Point mutations in a nanobody designed against an SH3b domain-containing protein

The target was an SH3b domain-containing protein from Gammaproteobacteria, and the sequence used may represent one domain of it.

Target sequence: MMVKLKYMKTLLSIALFCSVAPLLHAEDCVKLEEKAEQKEVQIIPRWGMKVIAPTRVYFHSAPSNACKIRDLFMIKTDHITAYSTYDDGQEQWVSIMYFSKRLGDTVQGWSKLKDFEYTGTMSGL

Starting nanobody (VHH) sequence: QLQLVESGGGLVQAGGSMRLSCAASRNVISLNVGWHRQAPGKQRELVAKIFGDIEYYADSVKGRFTISRDNTKNTVYLQMNSLKVEDTAVYYCAARLRKLRETYWGQGTQVTVSS

Predicted structure:
Amino acid sequence: MMVKLKYMKTLLSIALFCSVAPLLHAEDCVKLEEKAEQKEVQIIPRWGMKVIAPTRVYFHSAPSNACKIRDLFMIKTDHITAYSTYDDGQEQWVSIMYFSKRLGDTVQGWSKLKDFEYTGTMSGL
Amino acid sequence: QLQLVESGGGLVQAGGSMRLSCAASRNVISLNVGWHRQAPGKQRELVAKIFGDIEYYADSVKGRFTISRDNTKNTVYLQMNSLKVEDTAVYYCAARLRKLRETYWGQGTQVTVSS
Repeated sequence: MMVKLKYMKTLLSIALFCSVAPLLHAEDCVKLEEKAEQKEVQIIPRWGMKVIAPTRVYFHSAPSNACKIRDLFMIKTDHITAYSTYDDGQEQWVSIMYFSKRLGDTVQGWSKLKDFEYTGTMSGL
Repeated sequence: QLQLVESGGGLVQAGGSMRLSCAASRNVISLNVGWHRQAPGKQRELVAKIFGDIEYYADSVKGRFTISRDNTKNTVYLQMNSLKVEDTAVYYCAARLRKLRETYWGQGTQVTVSS
């Protein structure tokens, strides 16, 4: 009986954290992606990079945390091609292409540059 | 190369339903795929777009149109319900390949809504 009262306080604390700062809506991600395309810096010749982050690295439809694509991610040692960057004023984002052996095809999107390590320059074929 | 082929257009009565299909020559799971339409004498306009889990709809079609995809068939769909005469247009499927900075367009499919 006394254990239930302790968990009620924890639940109330969790509820208070639900008032998170405004997130971008789907319409805002479309507009941000358009802005990013206009302002991105091309990487010429393209970079090869590998994932160095210890946790899943998600694709984003636009260079913002609010635009994460939950079902599309990479893991440590995955290799990608990077072809542009975007500075959101806080950190650098990279536009990438990743060949998924599981899907038998490529996945494209935005991820945080800090989650990758440069491995070499790639010729555009 | 990315090739897009639309199908499913035709004649439908106002208040009816129709589903358009856009078959792609490669997977669509991470492609930025959209439906656009062009009515006679008007500029082409974006109707709906799908990005992974994210769906966008123009205000004129919200609540009536639904975009979806079937990754096993490399196909994107536009389900159009409660059709109005004002929805009469040629509908185009388009996909953006960011690596190439190119937009690929289908040939278009005519949708005619009669009163």

The site on the target combined an acidic helical stretch (Ala26, Glu27, Val30, Glu33, Glu37), a strand surface (Tyr83, Met97, Asp105 to Gln108) and loop residues including Glu40, Arg46, Ser61, Cys67 to Leu72 and Leu103. Numbering is sequential along each chain and follows no antibody scheme. All structures and binding effects were model predictions, and experiments might show something different. Each variant was made from the running best, initially the starting nanobody, and compared with it.

Variant 1. Arg26Tyr, in CDR1, left computed binding about the same. The arginine had only grazed target Asp105, whereas the tyrosine lay against target Thr106 and hydrogen-bonded to its backbone. Elsewhere, binder Phe51 and Arg98 gained packing with target Val30 and Glu37, respectively, and binder Lys99 lost packing with target Arg46. These exchanges brought no net advantage, and the mutation was not kept.

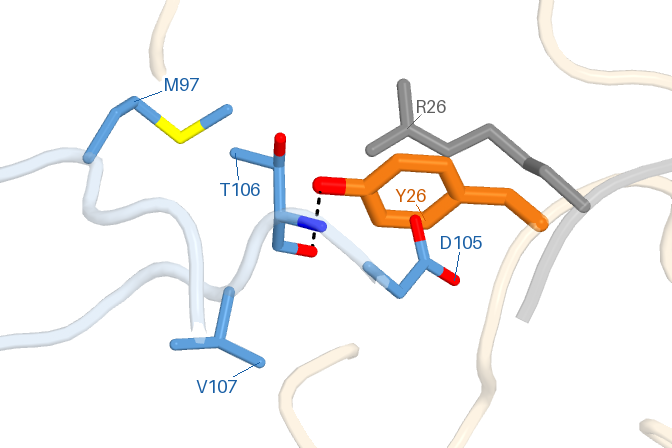
Arg26Tyr, with the old side chain in gray, the new one in orange and target Met97, Asp105, Thr106 and Val107 in blue. Here and below, any dashes link polar atoms that lie close in one sampled model; the text goes by what most predictions agree on, which may be fewer bonds.

Variant 2. With Arg101Thr, in CDR3, the modelled interaction got weaker. The arginine had formed a salt bridge with target Glu40 and a hydrogen bond to the backbone of target Glu37. The threonine could not be placed reliably, but a short, neutral side chain would probably lack both the reach and the charge for this acidic patch. Arg101 was retained in the binder.

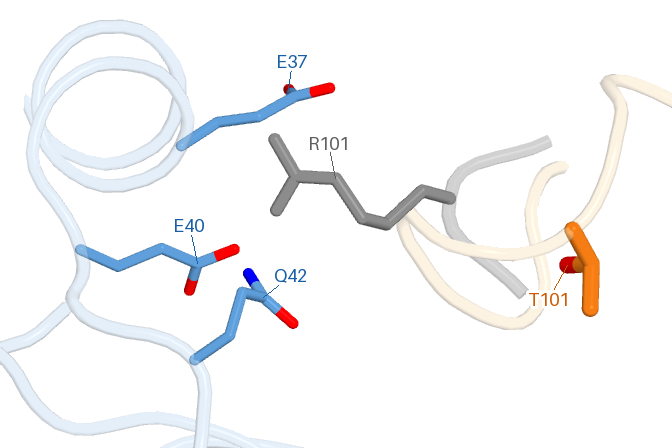
Arg101Thr with target Glu37, Glu40 and Gln42.

Variant 3. Ile29Tyr, in CDR1, ranked level with the running best. The tyrosine preserved the isoleucine's packing against target Leu103, extended it to target Asp71 and Leu72, and hydrogen-bonded to both the side chain and backbone of that aspartate. However, hydrogen bonds from binder Asn27 to target Asp105 and from binder Ser30 to the backbone of target Gln108 disappeared. The losses may have offset the gains, and the starting design stayed in place.

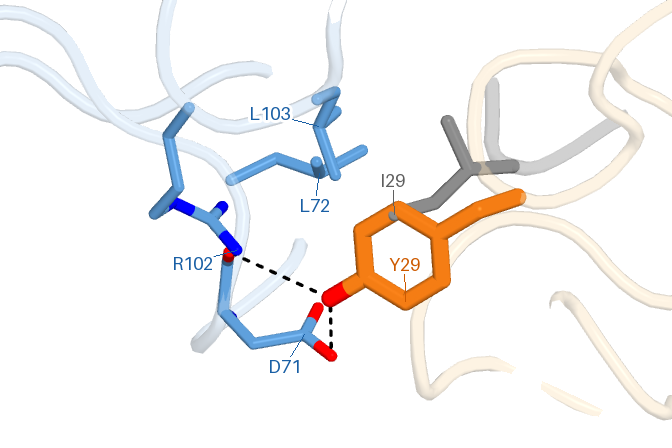
Ile29Tyr beside target Asp71, Leu72, Arg102 and Leu103.

Variant 4. Leu97Ile, in CDR3, was predicted to boost binding. Both side chains made only marginal contact with target Gln108, so direct contacts did not explain the gain. Further away, binder Phe51 met target Val30, binder Asp53 settled against target Arg70 and away from the like-charged target Asp71, and binder Lys99 lost its packing with target Arg46. The β-branched isoleucine may have subtly altered how the loops sat. This variant became the running best.

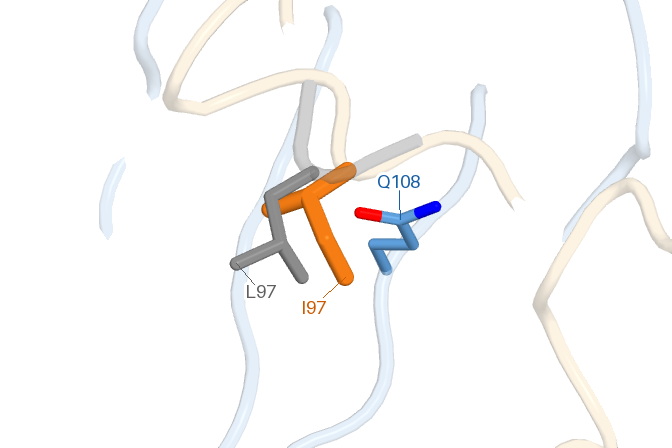
Leu97Ile with target Gln108.

Variant 5. The modelled interface improved with Glu55Ile, in CDR2. The glutamate had made no consistent contact, and the isoleucine merely brushed target Ala26. Other changes were mixed: binder Phe51 gained packing with target Ile69, for example, but binder Asn27 lost its hydrogen bonds to target Asp105, and binder Asp53 again approached target Asp71. Removing a negative charge near an acidic helix may have helped, although the contacts offered no clear cause. The mutation was carried forward with Leu97Ile.

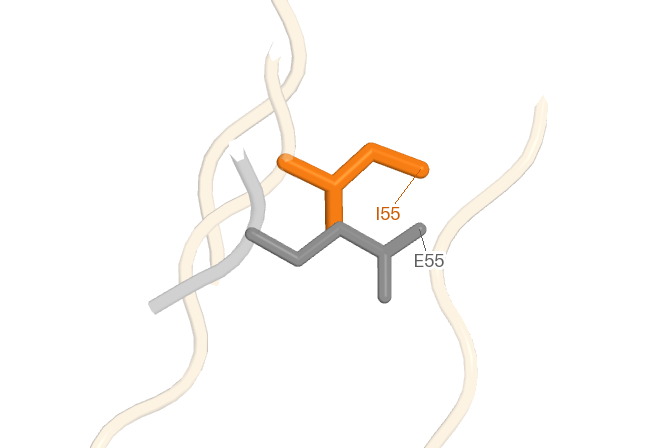
Glu55Ile, with no target residue near enough to be drawn.

Variant 6. Computed binding went down sharply with Tyr56Pro, in CDR2. The tyrosine had rested against target Glu27 and Val30 on the helical stretch, and no dependable pose emerged for the proline. Proline offers no broad aromatic face and also constrains the backbone, so lost packing, local distortion or both could have been responsible. The mutation was discarded.

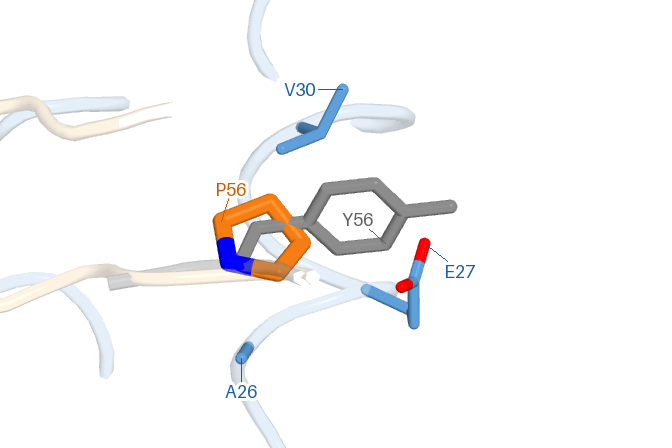
Tyr56Pro alongside target Ala26, Glu27 and Val30.

Variant 7. Asp53Pro, also in CDR2, ranked far worse than the running best. The aspartate had fitted against target Ile69, Arg70 and Asp71, forming a salt bridge with the arginine and a hydrogen bond to its backbone. The proline's position was uncertain, but its side chain could supply neither bond. Those interactions, or the backbone shape supporting them, apparently outweighed any repulsion from target Asp71. The binder kept its aspartate.

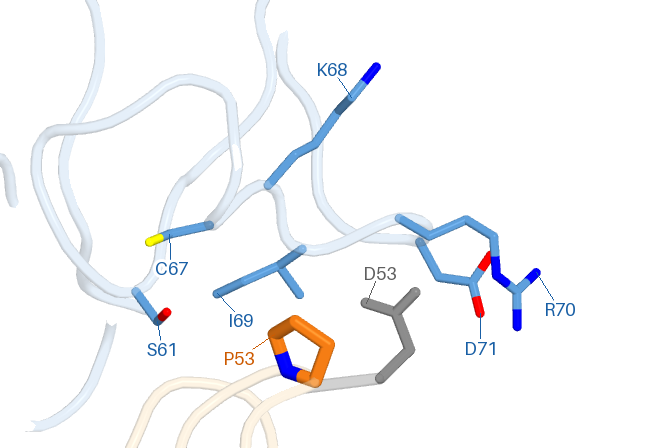
Asp53Pro with target Ser61 and Cys67 through Asp71.

Variant 8. Arg96Ser, in CDR3, was predicted to diminish binding greatly. The arginine had made a salt bridge with target Glu37, while the serine could not be located with confidence. As at binder position 101, a long cationic side chain seemed to suit the target's glutamates in a way that a small hydroxyl-bearing one did not. The running best was unchanged.

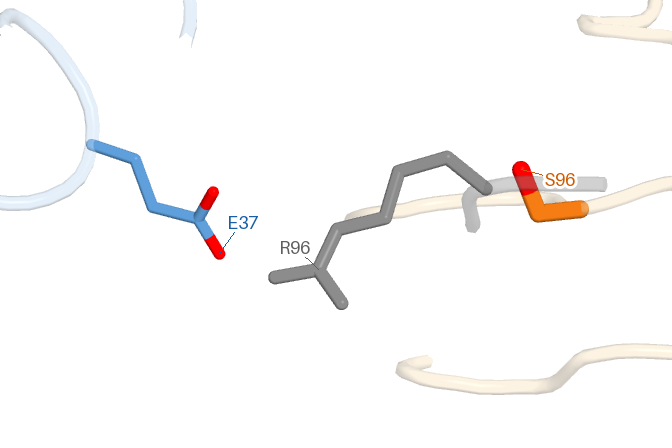
Arg96Ser with target Glu37.

Variant 9. With Lys99Pro, in CDR3, the modelled interaction got much stronger. The lysine had packed against target Tyr83 and Met97 and made a backbone hydrogen bond to target Gln108, but its charge lay close to target Arg46. Proline kept that packing, leaned on Gln108 in place of the hydrogen bond and removed the like-charge pairing. It may also have stiffened the loop in a suitable shape. Among other shifts, binder Arg69 gained a salt bridge with target Asp71, and binder Arg26 and Phe51 gained packing with target Asp105 and Gln108, respectively, while binder Ile54 loosened from target Lys68 and Ile69. The mutation joined the running best.

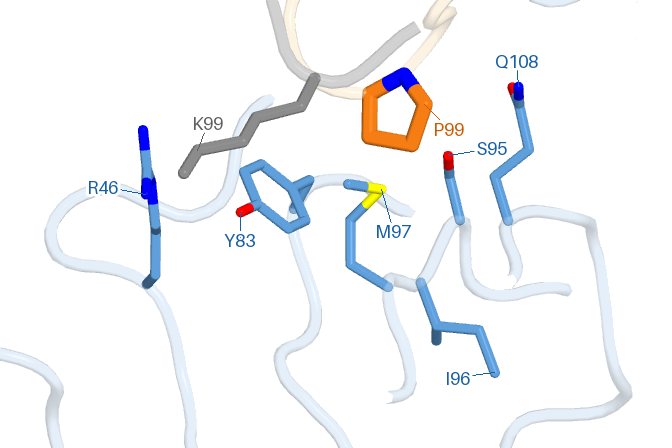
Lys99Pro among target Arg46, Tyr83, Met97 and Gln108.

Variant 10. Asn32Asp, in CDR1, made little difference to computed binding. The asparagine's hydrogen bond to target Glu33 gave way to a pairing of negative charges, which would usually be unfavorable. Binder Asn27 regained a hydrogen bond to target Asp105, perhaps compensating. The mutation was not adopted.

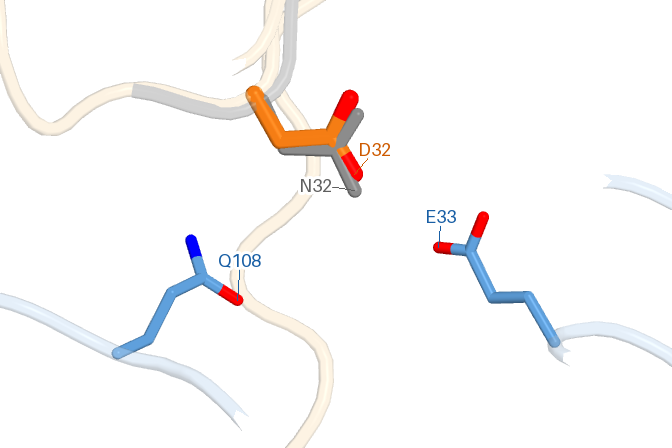
Asn32Asp with target Glu33 and Gln108.

Variant 11. Arg101Thr, now made in the background of Glu55Ile+Leu97Ile+Lys99Pro, caused the modelled interface to deteriorate severely. The salt bridge with target Glu40 and the hydrogen bond to the backbone of target Glu37 were lost, and the threonine found no stable partner. Binder Arg26 also lost packing with target Asp105, and binder Phe51 and Arg96 lost contacts with target Gln108. This suggested that the arginine helped to seat the wider interface, and it was again retained.

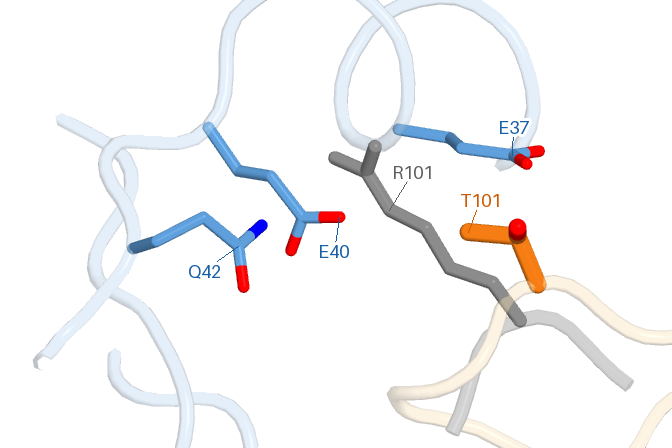
Arg101Thr shown near target Glu37, Glu40 and Gln42.

Variant 12. Leu100Gly, in CDR3, sent computed binding steeply down. The leucine had lain against target Tyr83, whereas glycine, lacking a side chain, made no lasting contact. The same contacts of binder Arg26, Phe51 and Arg96 vanished as in variant 11. Loss of hydrophobic packing and a more flexible loop were both plausible causes, and the leucine stayed.

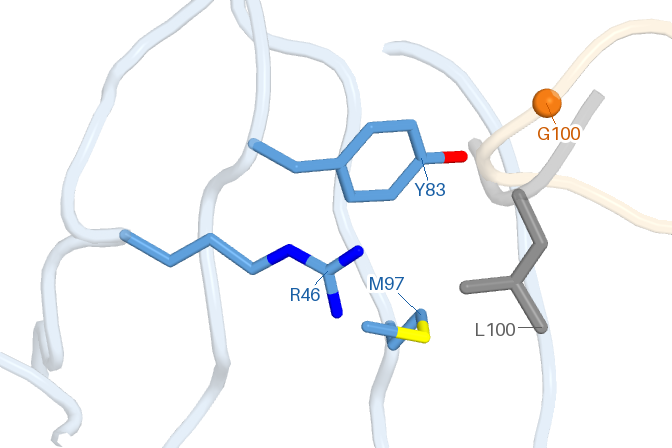
Leu100Gly with target Arg46, Tyr83 and Met97.

Variant 13. The ranking was essentially unchanged by Lys49Arg, in CDR2. Lysine and arginine each formed a salt bridge with target Glu33, and no other contacts shifted. Either positive group appeared to serve this glutamate, so the running best kept its lysine.

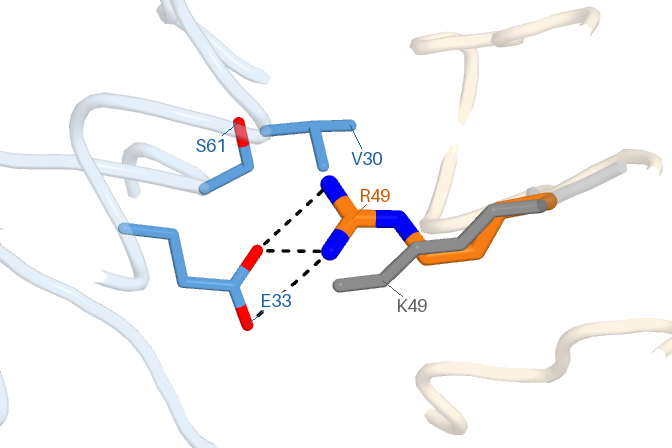
Lys49Arg beside target Val30, Glu33 and Ser61.

Variant 14. Asn27Tyr, in CDR1, was predicted neither to boost nor to diminish binding appreciably. The asparagine's hydrogen bond to the backbone of target Leu103 was exchanged for packing against target Gly104 and Asp105, while the binder's backbone hydrogen bond to Asp105 persisted. The trade seemed roughly even and was not carried forward.

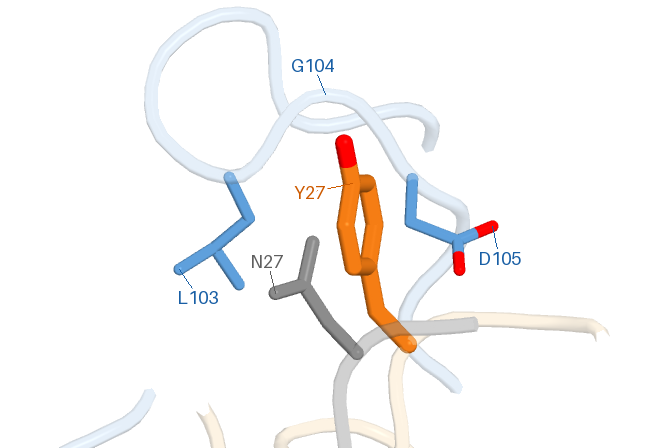
Asn27Tyr with target Leu103, Gly104 and Asp105.

Variant 15. With Tyr56Trp, in CDR2, the modelled interaction held steady. The tyrosine had covered target Glu27 and Val30, and the tryptophan packed against Val30 alone. An aromatic face over this valine may have been sufficient, but the larger ring system gave no advantage and was not kept.

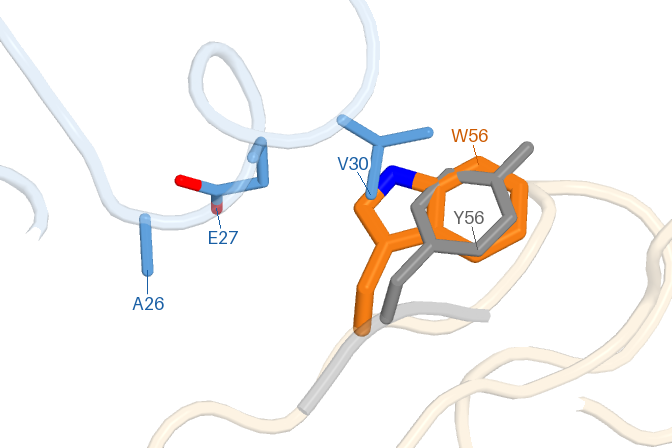
Tyr56Trp with target Ala26, Glu27 and Val30.

Variant 16. Tyr56Leu, at the same position, ranked far worse. The leucine still touched target Glu27 and Val30 and also reached target Ala26, so its own contacts did not account for the drop. Elsewhere, binder Ile54 gained packing with target Cys29, but binder Phe51 parted from target Gln108 and binder Arg98 lost its salt bridge with target Glu37. A branched aliphatic group may have seated the binder differently from a flat ring. The mutation was rejected.

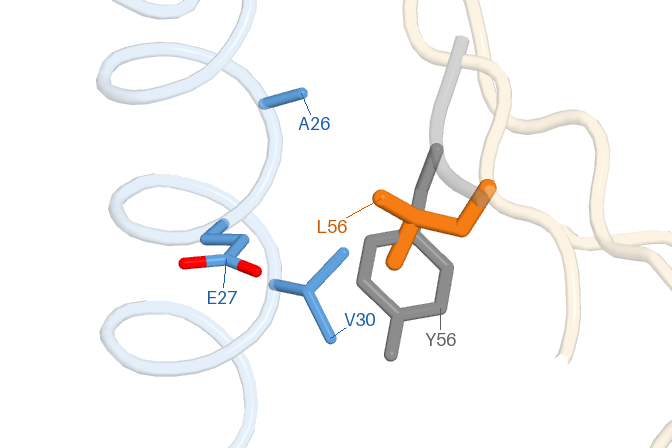
Tyr56Leu near target Ala26, Glu27 and Val30.

Variant 17. The modelled interface deteriorated markedly with Gly52Ala, in CDR2. Glycine had scarcely reached target Ile69, and alanine packed against it. However, neighboring binder Asp53 lost its packing with target Arg70 and its hydrogen bond to that residue's backbone, and binder Arg26 lost packing with target Asp105. The added methyl group may have crowded the loops apart or disfavored a backbone conformation open to glycine. The glycine was retained.

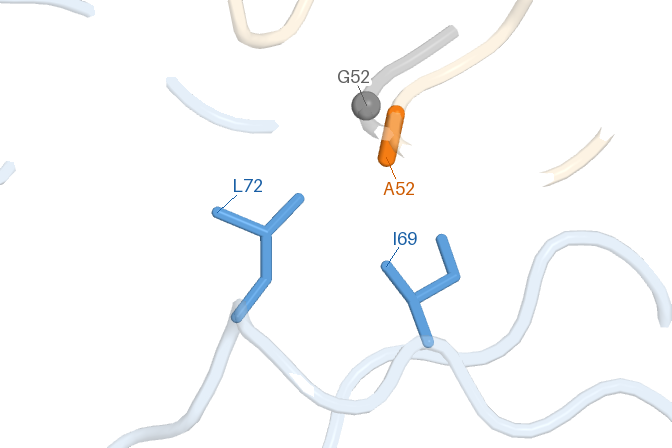
Gly52Ala with target Ile69 and Leu72.

Variant 18. Ile54Arg, in CDR2, left computed binding roughly where it was. The isoleucine had only skimmed target Ser61 and Cys67 to Ile69. The arginine hydrogen-bonded to the backbones of target Ala66 and Lys68 and packed against target Cys67 and Ile69, but it also brought a positive charge near target Arg70. Repulsion may have cancelled the benefit of the new contacts, and the running best stood.

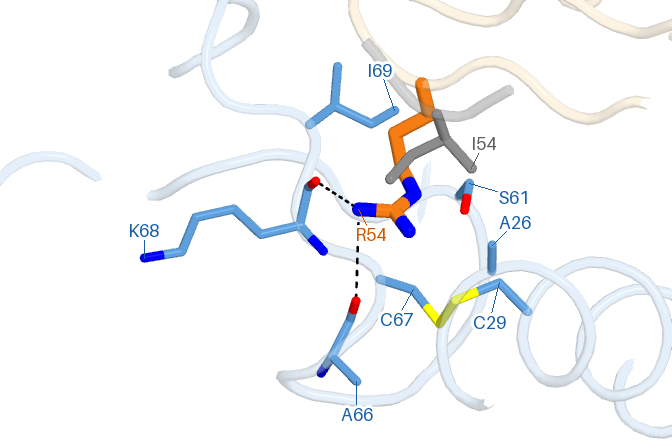
Ile54Arg among target Ser61, Ala66, Cys67, Lys68 and Ile69.

Variant 19. Tyr56Phe, in CDR2, ranked about the same as the running best. Phenylalanine reproduced the tyrosine's packing against target Glu27 and Val30, implying that the hydroxyl contributed little. Together with the tryptophan, leucine and proline variants, this pointed to the aromatic ring as the important feature. The tyrosine remained.

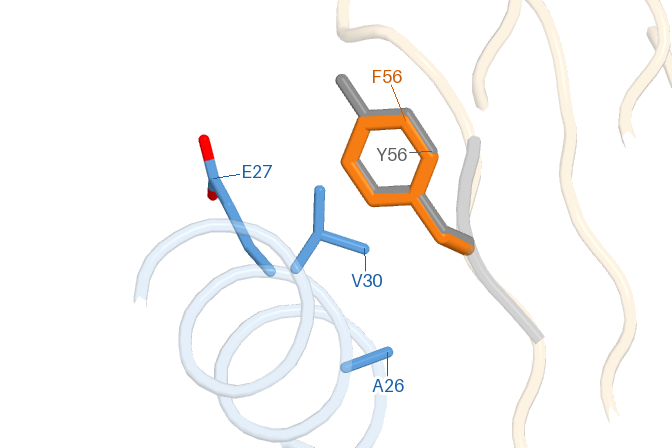
Tyr56Phe beside target Ala26, Glu27 and Val30.

The best design overall was variant 9, carrying Glu55Ile+Leu97Ile+Lys99Pro. It ranked far better than the starting nanobody, and its interface was predicted with confidence.

Final sequence: QLQLVESGGGLVQAGGSMRLSCAASRNVISLNVGWHRQAPGKQRELVAKIFGDIIYYADSVKGRFTISRDNTKNTVYLQMNSLKVEDTAVYYCAARIRPLRETYWGQGTQVTVSS

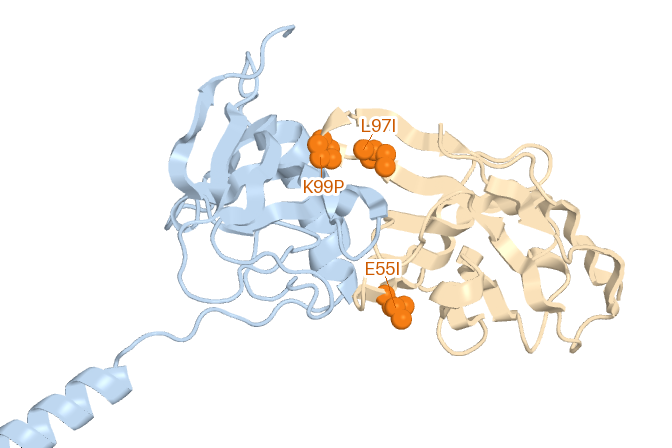
The whole final complex, with the target in pale blue, the binder in pale orange and the side chains introduced by Glu55Ile+Leu97Ile+Lys99Pro as orange spheres.

Overall, the predictions favored a CDR3 that offered positive charge to the target's glutamates and nonpolar side chains to its strand surface. Binder Arg96 and Arg101 paired with target Glu37 and Glu40, and small neutral replacements were costly. Binder Arg98, which was never varied, bridged to target Glu33 and Glu37. Against target Tyr83 and Met97, the preferred binder segment was Ile97, Pro99 and Leu100, with proline much preferred to lysine near target Arg46.

In CDR2, the predictions favored glycine at 52, aspartate at 53 facing target Arg70, isoleucine over glutamate at 55 and an aromatic ring at 56 over target Val30, with either lysine or arginine at 49. Binder positions 26, 27, 29, 32 and 54 tolerated the mutations tried, but additional contacts there did not raise computed binding. The changes to avoid were removing the CDR3 arginines at 96 or 101, stripping the side chain from 100, enlarging 52, and placing proline at 53 or a nonaromatic residue at 56.